# A nanobody against the RsbU N-terminal domain

The target was an Actinomycetes phosphoserine phosphatase RsbU N-terminal domain-containing protein, or possibly one domain of it: MTDEGVRRNYRAAFLRYLARHEEGALHAAYEIGRAGLEAGLGLLQLVQVHHDVLIEVLQDTPADEVPAVAAAASDFLLEVLSSYDMVQRGFRTDG

The starting binder was a nanobody (VHH) of 126 residues: EVQLVESGGGVVQPGGSLRLSCAASGFTFSLATMYWYRQAAGIERELIASIIGGGTPSYVDSVKGRFTISRDNSENTMYLQMNSLRAEDTGLYYCARLNLRRALANLDNENAWDYWGQGTLVTVSS

Here is the predicted structure of the unmutated complex.
């Protein structure tokens, strides 16, 4: 079962990214991923949070905006997962 | 257009049970993620439970094991079964769902993110 606090934080960050599409808004995505990795949060648990938030947002998205929201969600998720990818490839965050 | 109407509140003794209902109209209920919030006097509304369209629930720690959220998509109704009630559960209970356009326009005010009902009062007293 997904922690409601993690889901709420993810939802807020994703909504801010959808509204602004700015580099600063993607920083929140990076911070979610980095904090999750440092806290030992499972990768699949984080992806499940993403799916739940995305489904909620898409269900209130006008049909002609769905492709743009889906593309933004993909970009947001990639940023969230960036720290996990670096660890898997053997890089450290310091270099 | 979107309407959410809570019912089922009342006065109950500690340890008792209540079942709240949220009647929904004006949208495709079966696809919507729905929320229960509560608000004690002088405090901001707090999220207590959610349920996605597929029926998977989520709860905050303070109600886990005592409250059960459920939905009947054929009746456009969400429920909150509240067992083992405590004095701290006293408050107004609201159902809610995301208003995407409003959320995107009001990012710093989470109370503006949702459609809300009028609330139903739950009082737990000895």
């Amino acid at each position: 079962m997904t922690d409601e606090g993690v889901r709420r934080n993810y939802r807020a960050a994703f909504l801010r990214y959808l509204a602004r599409h700015e580099e600063g808004a993607l920083h929140a995505a990076y911070e979610i991923g980095r904090a999750g990795l440092e806290a030992g949060l499972g990768l699949l648990q984080l992806v499940q949070v993403h799916h739940d938030v995305l489904i909620e947002v898409l269900q209130d998205t006008p049909a002609d905006e769905v492709p743009a929201v889906a593309a933004a969600a993909s970009d947001f998720l990639l940023e969230v997962l960036s720290s996990y990818d670096m660890v898997q490839r053997g890089f450290r965050t310091d270099g | 257009e979107v309407q959410l109407v809570e019912s089922g509140g009342g006065v109950v003794q500690p340890g008792g049970s209540l079942r709240l209902s949220c009647a929904a109209s004006g949208f495709t209920f079966s696809l919507a993620t729905m929320y229960w919030y509560r608000q004690a006097a002088g405090i901001e509304r707090e999220l207590i439970a959610s349920i996605i369209g597929g029926g998977t629930p989520s709860y905050v720690d303070s109600v886990k094991g005592r409250f059960t959220i459920s939905r009947d998509n054929s009746e456009n109704t969400m429920y909150l079964q509240m067992n083992s009630l405590r004095a701290e559960d006293t408050g107004l209970y609201y159902c809610a769902r995301l208003n995407l356009r409003r959320a995107l326009a009001n990012l710093d005010n989470e109370n503006a993110w949702d459609y809300w009902g009028q609330g139903t009062l739950v009082t737990v007293s000895s």

Residues are numbered sequentially along each chain, not by an antibody convention. All structures and changes in binding were predicted by computation, and none was checked by experiment.

## The site

The site lay mainly on two helical stretches of the target. One, from E4 to R20, mixed the basic R7, R8, R11 and R16 with the nonpolar A12, L15, L18 and A19. The other carried the acidic D52, E56 and D60 around V57 and Q59, and led into a loop at T61.

In the starting model, the nanobody's CDR3 reached both stretches, CDR1 met target R11, E56 and Q59, and CDR2 and the framework met target E4. Each step made replacements in the running best and was judged against it.

## Y35 and the CDR3 contacts

Step 1 combined Y35V and L98I in the binder, and predicted affinity was far lower. Y35 of CDR1 had hydrogen-bonded to target R11 and E56, linking the two stretches, while L98 of CDR3 had rested on target E56 and V57. The variant could not be placed reliably. Valine lacks the reach and hydroxyl for that link, a plausible cost, though L98I may have contributed.

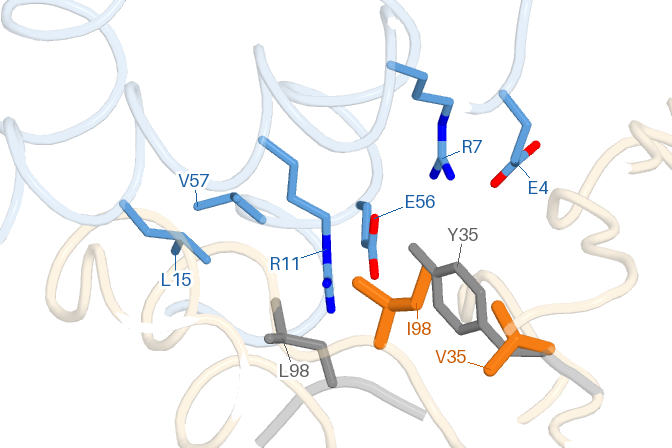
Y35V and L98I are laid onto the earlier pose near target R11, E56 and V57, with old side chains gray, new ones orange and target residues blue. Throughout, dashed lines are the polar contacts of just the one model drawn; the discussion ignores those that don't recur across predictions.

Step 2, L104M with D114E in CDR3, came out far ahead in the prediction and became the running best. Binder L104 had touched target L15 and A19, whereas methionine touched L18 and A19. The longer acid at 114 kept the salt bridge to target R11. Elsewhere, binder E110 gained a salt bridge to target R16, W113 also met R16, and framework L47 reached target R8. The loop may have settled more closely along the helix, but neither replacement could be credited alone.

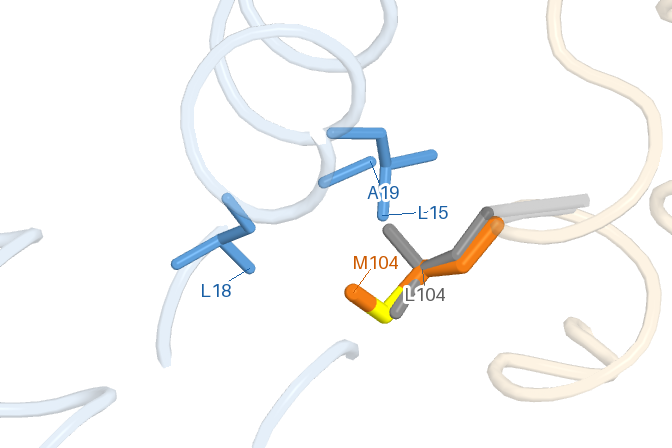
L104M is shown with target L15, L18 and A19.

Step 3 introduced Y35L and Y115F, and the modelled interaction became much weaker. Binder Y115 had only grazed target D60, whereas Y35 had both leaned on and hydrogen-bonded to target R11 and E56. No dependable complex emerged, but the loss of those polar bonds seemed the likelier cause.

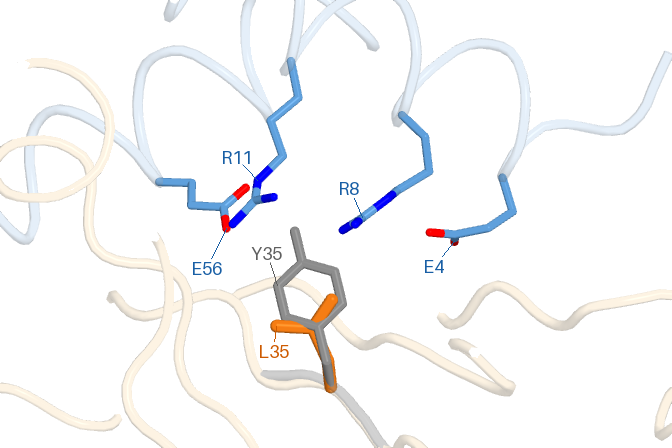
Y35L is overlaid on the earlier pose among target E4, R8, R11 and E56.

In step 4, R101K with L107F underperformed severely in silico. Binder R101 had made only glancing contact with target D60. L107 had lain against target R16, A19 and R20, with a backbone hydrogen bond to R16. A rigid ring may have fitted poorly there, although the variant's placement was too uncertain to tell.

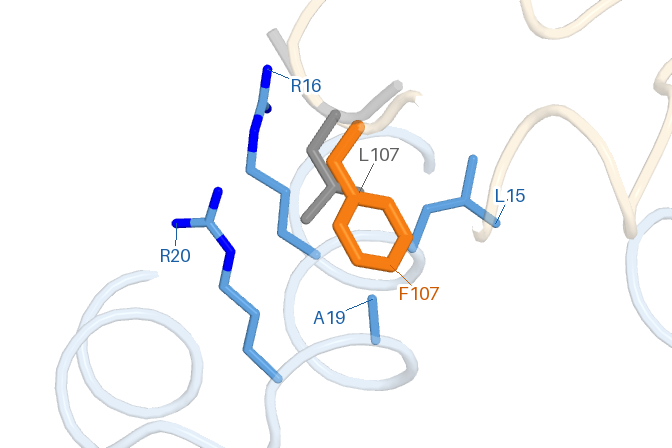
L107F is superposed on the earlier pose beside target L15, R16, A19 and R20.

## CDR3 between the helices

Step 5 paired T33I with L100Y and came out behind in the prediction. In CDR1, I33 kept threonine's contact with target E56 and added D52. Binder L100 had nestled against target V57, D60 and T61, with a backbone hydrogen bond to D60. Tyrosine reached across to target L15 and L18 but gave up T61 and that bond, suggesting that the ring shifted the loop.

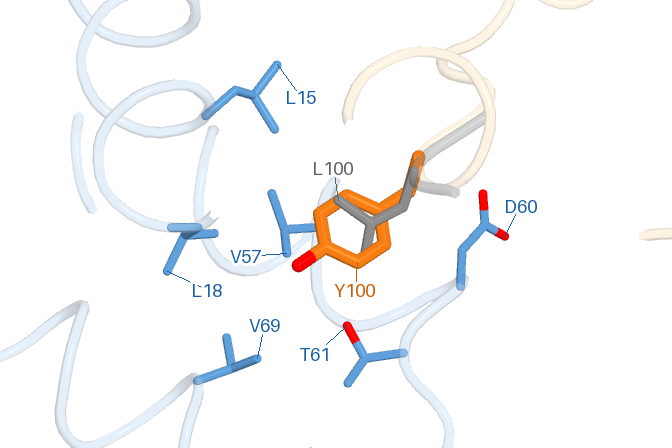
L100Y is shown among target L15, L18, V57, D60 and T61.

L100V and M104F, in step 6, were predicted to be strongly deleterious together. Binder V100 retained target V57 and the backbone bond to D60, but exchanged T61 for L15. F104 added target L15 to methionine's L18 and A19. These modest differences did not explain so large a decline.

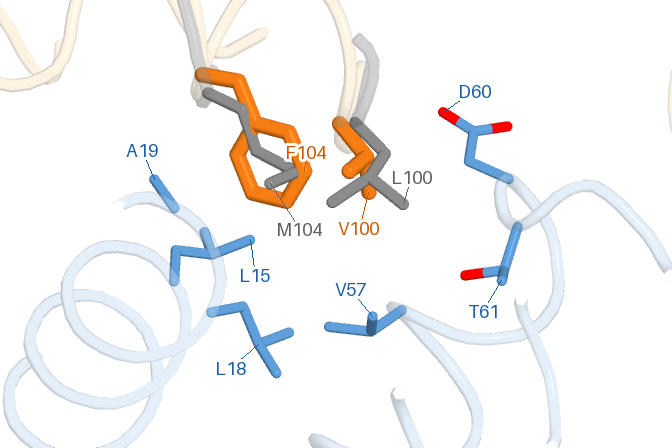
L100V and M104F appear with target L15, L18, A19, V57, D60 and T61.

## Around target R11

With T28A and W113F in step 7, predicted affinity fell sharply. Binder T28 had made a backbone hydrogen bond to target Q59, and W113 had covered target A12, L15 and R16. The variant had no trustworthy pose. Since alanine can still bond through its backbone, suspicion fell more on the smaller ring at 113.

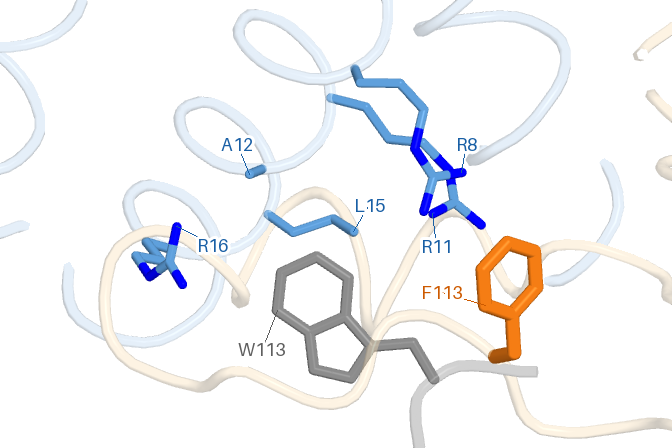
W113F is laid onto the earlier pose near target R11, A12, L15 and R16.

Step 8, I52T with E114Y, outperformed the running best in silico, and both replacements were carried forward. In CDR2, T52 touched target D52 as isoleucine had, offering the acid a more polar neighbour. Binder Y114 replaced the salt bridge to target R11 with a hydrogen bond. Nearby, binder E110 gained a salt bridge to R11 and lost the one to R16, which paired with binder D108 instead. Binder L107 gained target L15, and W113 lost R16. Both arginines thus kept acidic partners while a tyrosine joined the interface, a possible source of the gain.

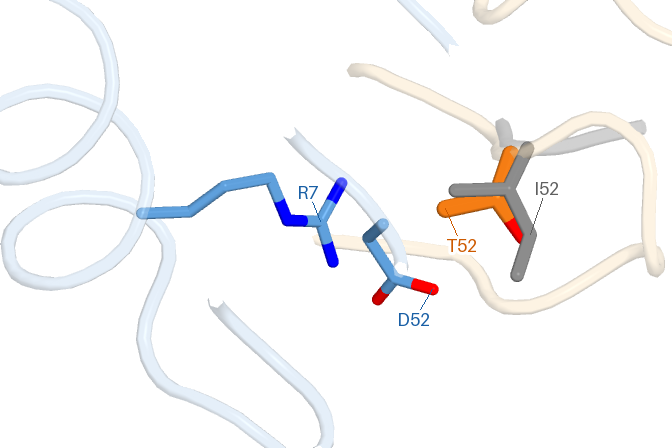
I52T is shown beside target R7 and D52.

Step 9 brought G54S and Y114D, and the design finished far behind in the prediction. Binder position 54 had no lasting target contact in either form. D114 formed a salt bridge to target R11 in place of the hydrogen bond, but binder E110 lost its bridge to R11, D108 its bridge to R16, and T28 its bond to target Q59. An acid at 114 may have competed with E110, or serine may have constrained CDR2.

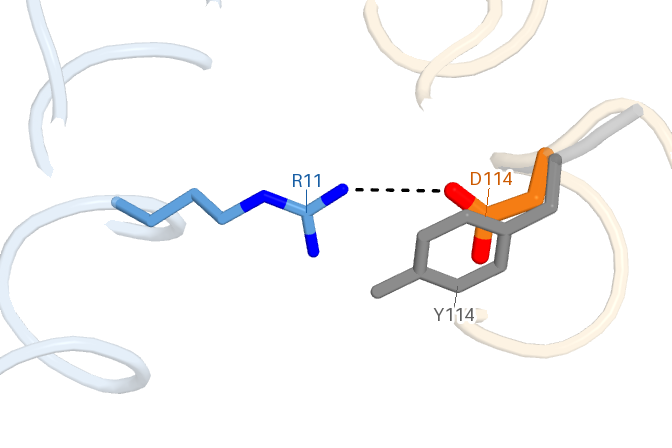
Y114D is shown with target R11.

After W113Y and Y114Q in step 10, the modelled interaction was far weaker. Binder W113 had spread over target R11, A12 and L15, next to the bond from Y114 to R11. The new contacts could not be assigned with confidence. As in step 7, a smaller aromatic may have failed to replace the broad indole, though again it was not tested alone.

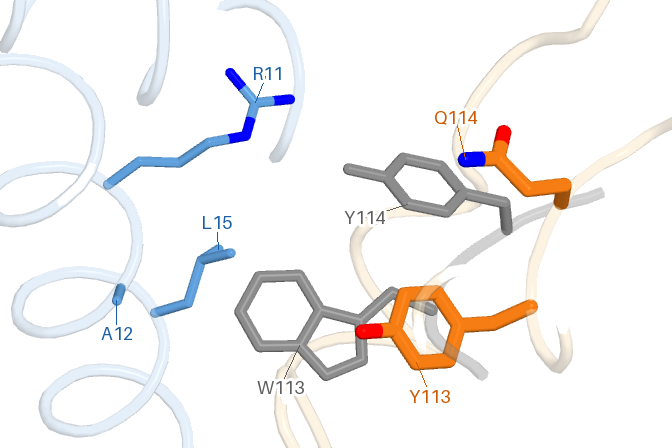
W113Y and Y114Q appear beside target R11, A12 and L15.

## Along target E56 to T61

Step 11 joined T33L to L100W and underperformed by a wide margin in silico. Binder T33 had sat against target E56, and L100 against V57, D60 and T61. Both replacements added bulk along the same stretch, so crowding was plausible, but no reliable structure was available to show it.

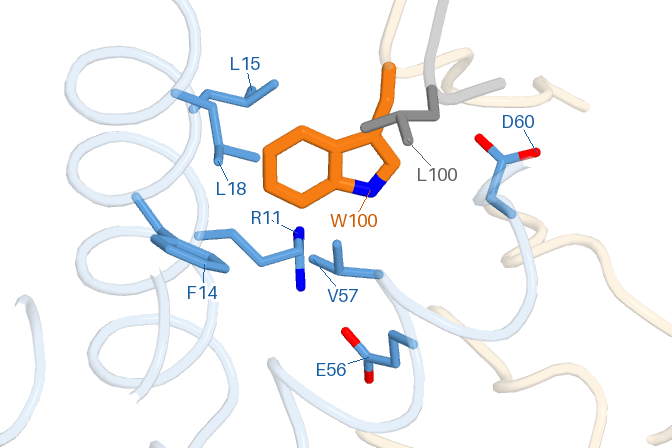
L100W is shown among target R11, F14, L15, L18, E56, V57 and D60.

T28P with L98F, in step 12, was predicted to be neutral, and the running best stayed as it was. Proline lost the backbone bond to target Q59, but binder L31 formed one instead. F98 kept target E56 and V57 and added R11 and L15, while binder T33, Y35 and L107 lost close contact with target E56, R11 and R20, respectively. Gains and losses apparently cancelled.

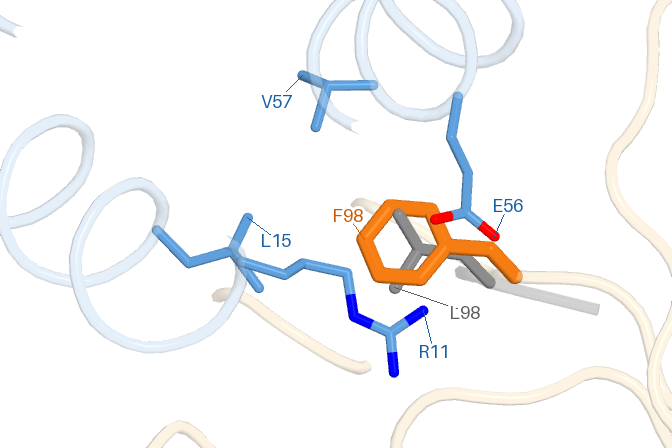
L98F appears with target R11, L15, E56 and V57.

Step 13 made T33S and L100H, and predicted affinity was much lower. Binder S33 hydrogen-bonded to target E56, which threonine had simply touched. H100 kept leucine's contacts, added target L15, and formed new hydrogen bonds to D60 and the backbone of V57. Other contacts appeared too, but binder Y35 lost its hold on target E56 and no longer leaned on R11. Polar groups must shed water to bond at an interface, and the new bonds may not have repaid that cost and the disturbance of Y35.

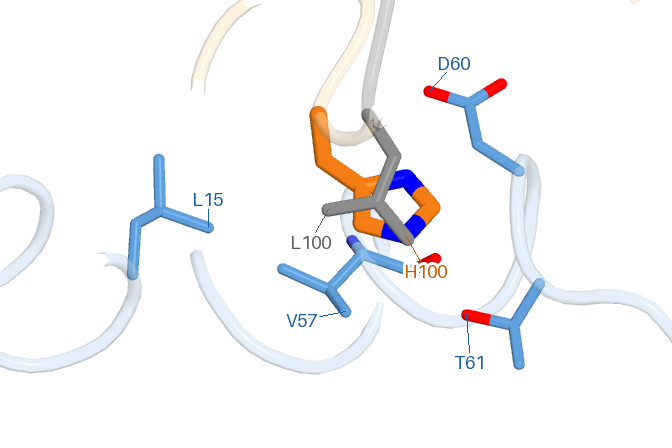
L100H is shown with target L15, V57, D60 and T61.

## The CDR2 flank and the centre

In step 14, S58P and M104L strengthened the modelled interaction, giving a new running best. Binder S58 had touched target E4, whereas proline had no persistent partner. L104, the starting residue restored, traded target L18 for L15 and kept A19. Binder T56 gained a hydrogen bond to target D52, and Y35 gained one to R7, now resting on that arginine instead of R11. Proline may have helped shape CDR2, but its share was not isolated. Methionine, in any case, was not needed at 104 in this setting.

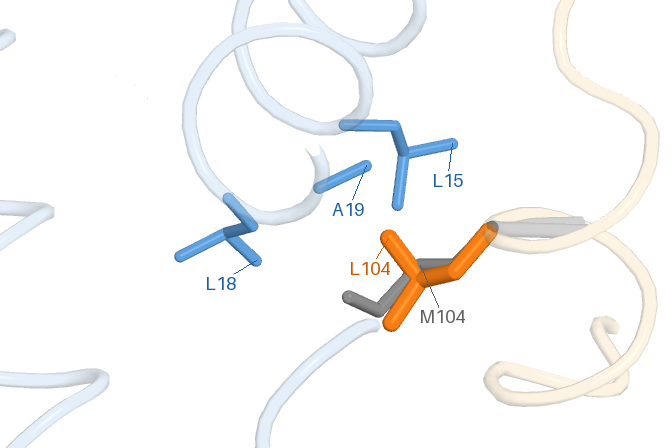
M104L is shown beside target L15, L18 and A19.

Step 15, L31A with L100F, came out far behind in the prediction. Binder position 31 only skimmed target I55 and Q59 before and after. F100 kept the backbone bond to target D60 and reached L15 and L18, but left T61. Binder L98 lost target V57, L107 lost A19, and Y35 leaned back from R7 to R11. The ring seemed to win its contacts at its neighbours' expense.

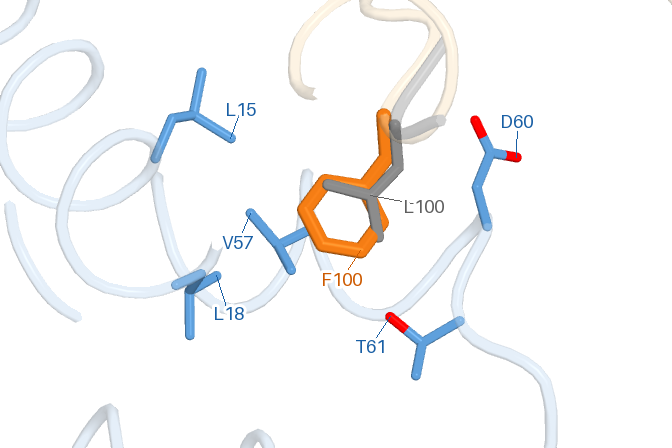
L100F appears among target L15, L18, V57, D60 and T61.

The pairing of Y35F and Y59L in step 16 was predicted to be highly deleterious. Binder Y35 had hydrogen-bonded to target R7, R11 and E56, and Y59 had rested on target E4. No convincing pose was found. Phenylalanine keeps the ring and removes only the hydroxyl, which pointed to that group's importance, although Y59L could also have mattered.

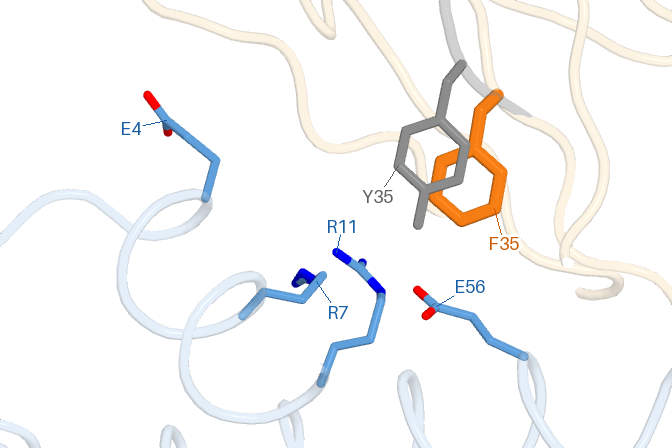
Y35F is shown with target E4, R7, R11 and E56.

Step 17 combined T28I and L98V, and the modelled interaction weakened greatly. Binder T28 had bonded through its backbone to target Q59, and L98 had lain on target E56 and V57. The variant's position remained unresolved. As in step 1, a side chain branched close to the backbone may have suited position 98 poorly.

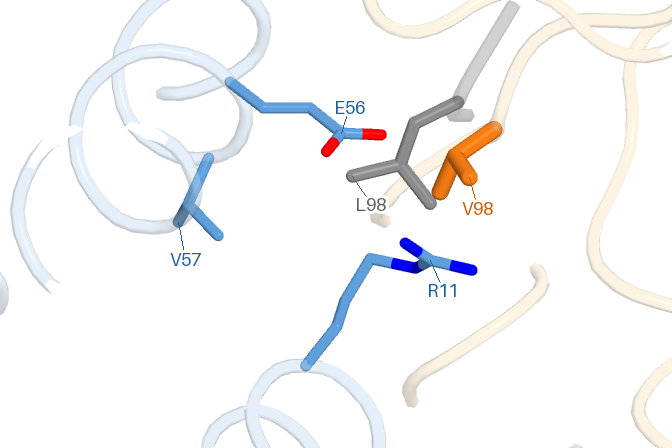
L98V is shown near target R11, E56 and V57.

## The whole interface

The best design overall came from step 14, and its predicted affinity was far higher than that of the start. It carried I52T, S58P and D114Y, with position 104 back at leucine.

Its sequence was: EVQLVESGGGVVQPGGSLRLSCAASGFTFSLATMYWYRQAAGIERELIASITGGGTPPYVDSVKGRFTISRDNSENTMYLQMNSLRAEDTGLYYCARLNLRRALANLDNENAWYYWGQGTLVTVSS

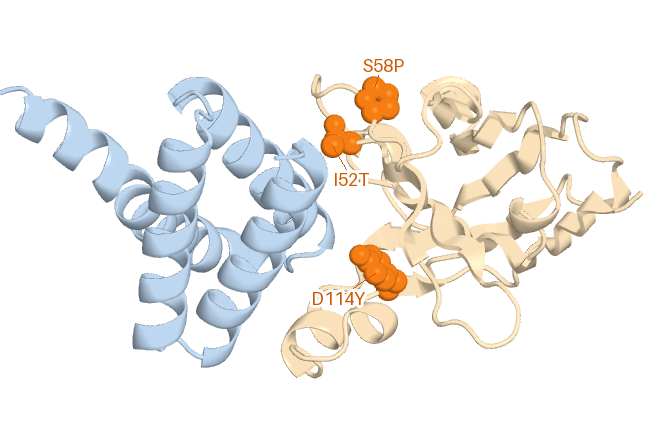
The final complex is shown with the target pale blue, the binder pale orange and the side chains that differ from the start as orange spheres.

Because replacements came in pairs, preferences at single positions remained inferences. At the centre, the predictions favored tyrosine at binder position 35, bonding to target R7, R11 and E56, and leucine at 100, against target V57, D60 and T61. Leucine suited 98, where phenylalanine was also tolerated. The target's nonpolar patch from A12 to A19 was best covered by tryptophan at 113, leucine at 107, and leucine or methionine at 104.

Around that core, the predictions favored polar partners: binder D108 and E110 for target R16, R8 and R11, tyrosine at 114 for R11, and threonines at 52 and 56 for target D52, accompanied by proline at 58. They disfavored designs that removed the hydroxyl at 35, shrank the ring at 113, put valine or isoleucine at 98, or exchanged L100 for valine or a ring. Added contacts were no guarantee of higher predicted affinity, particularly when established ones were displaced.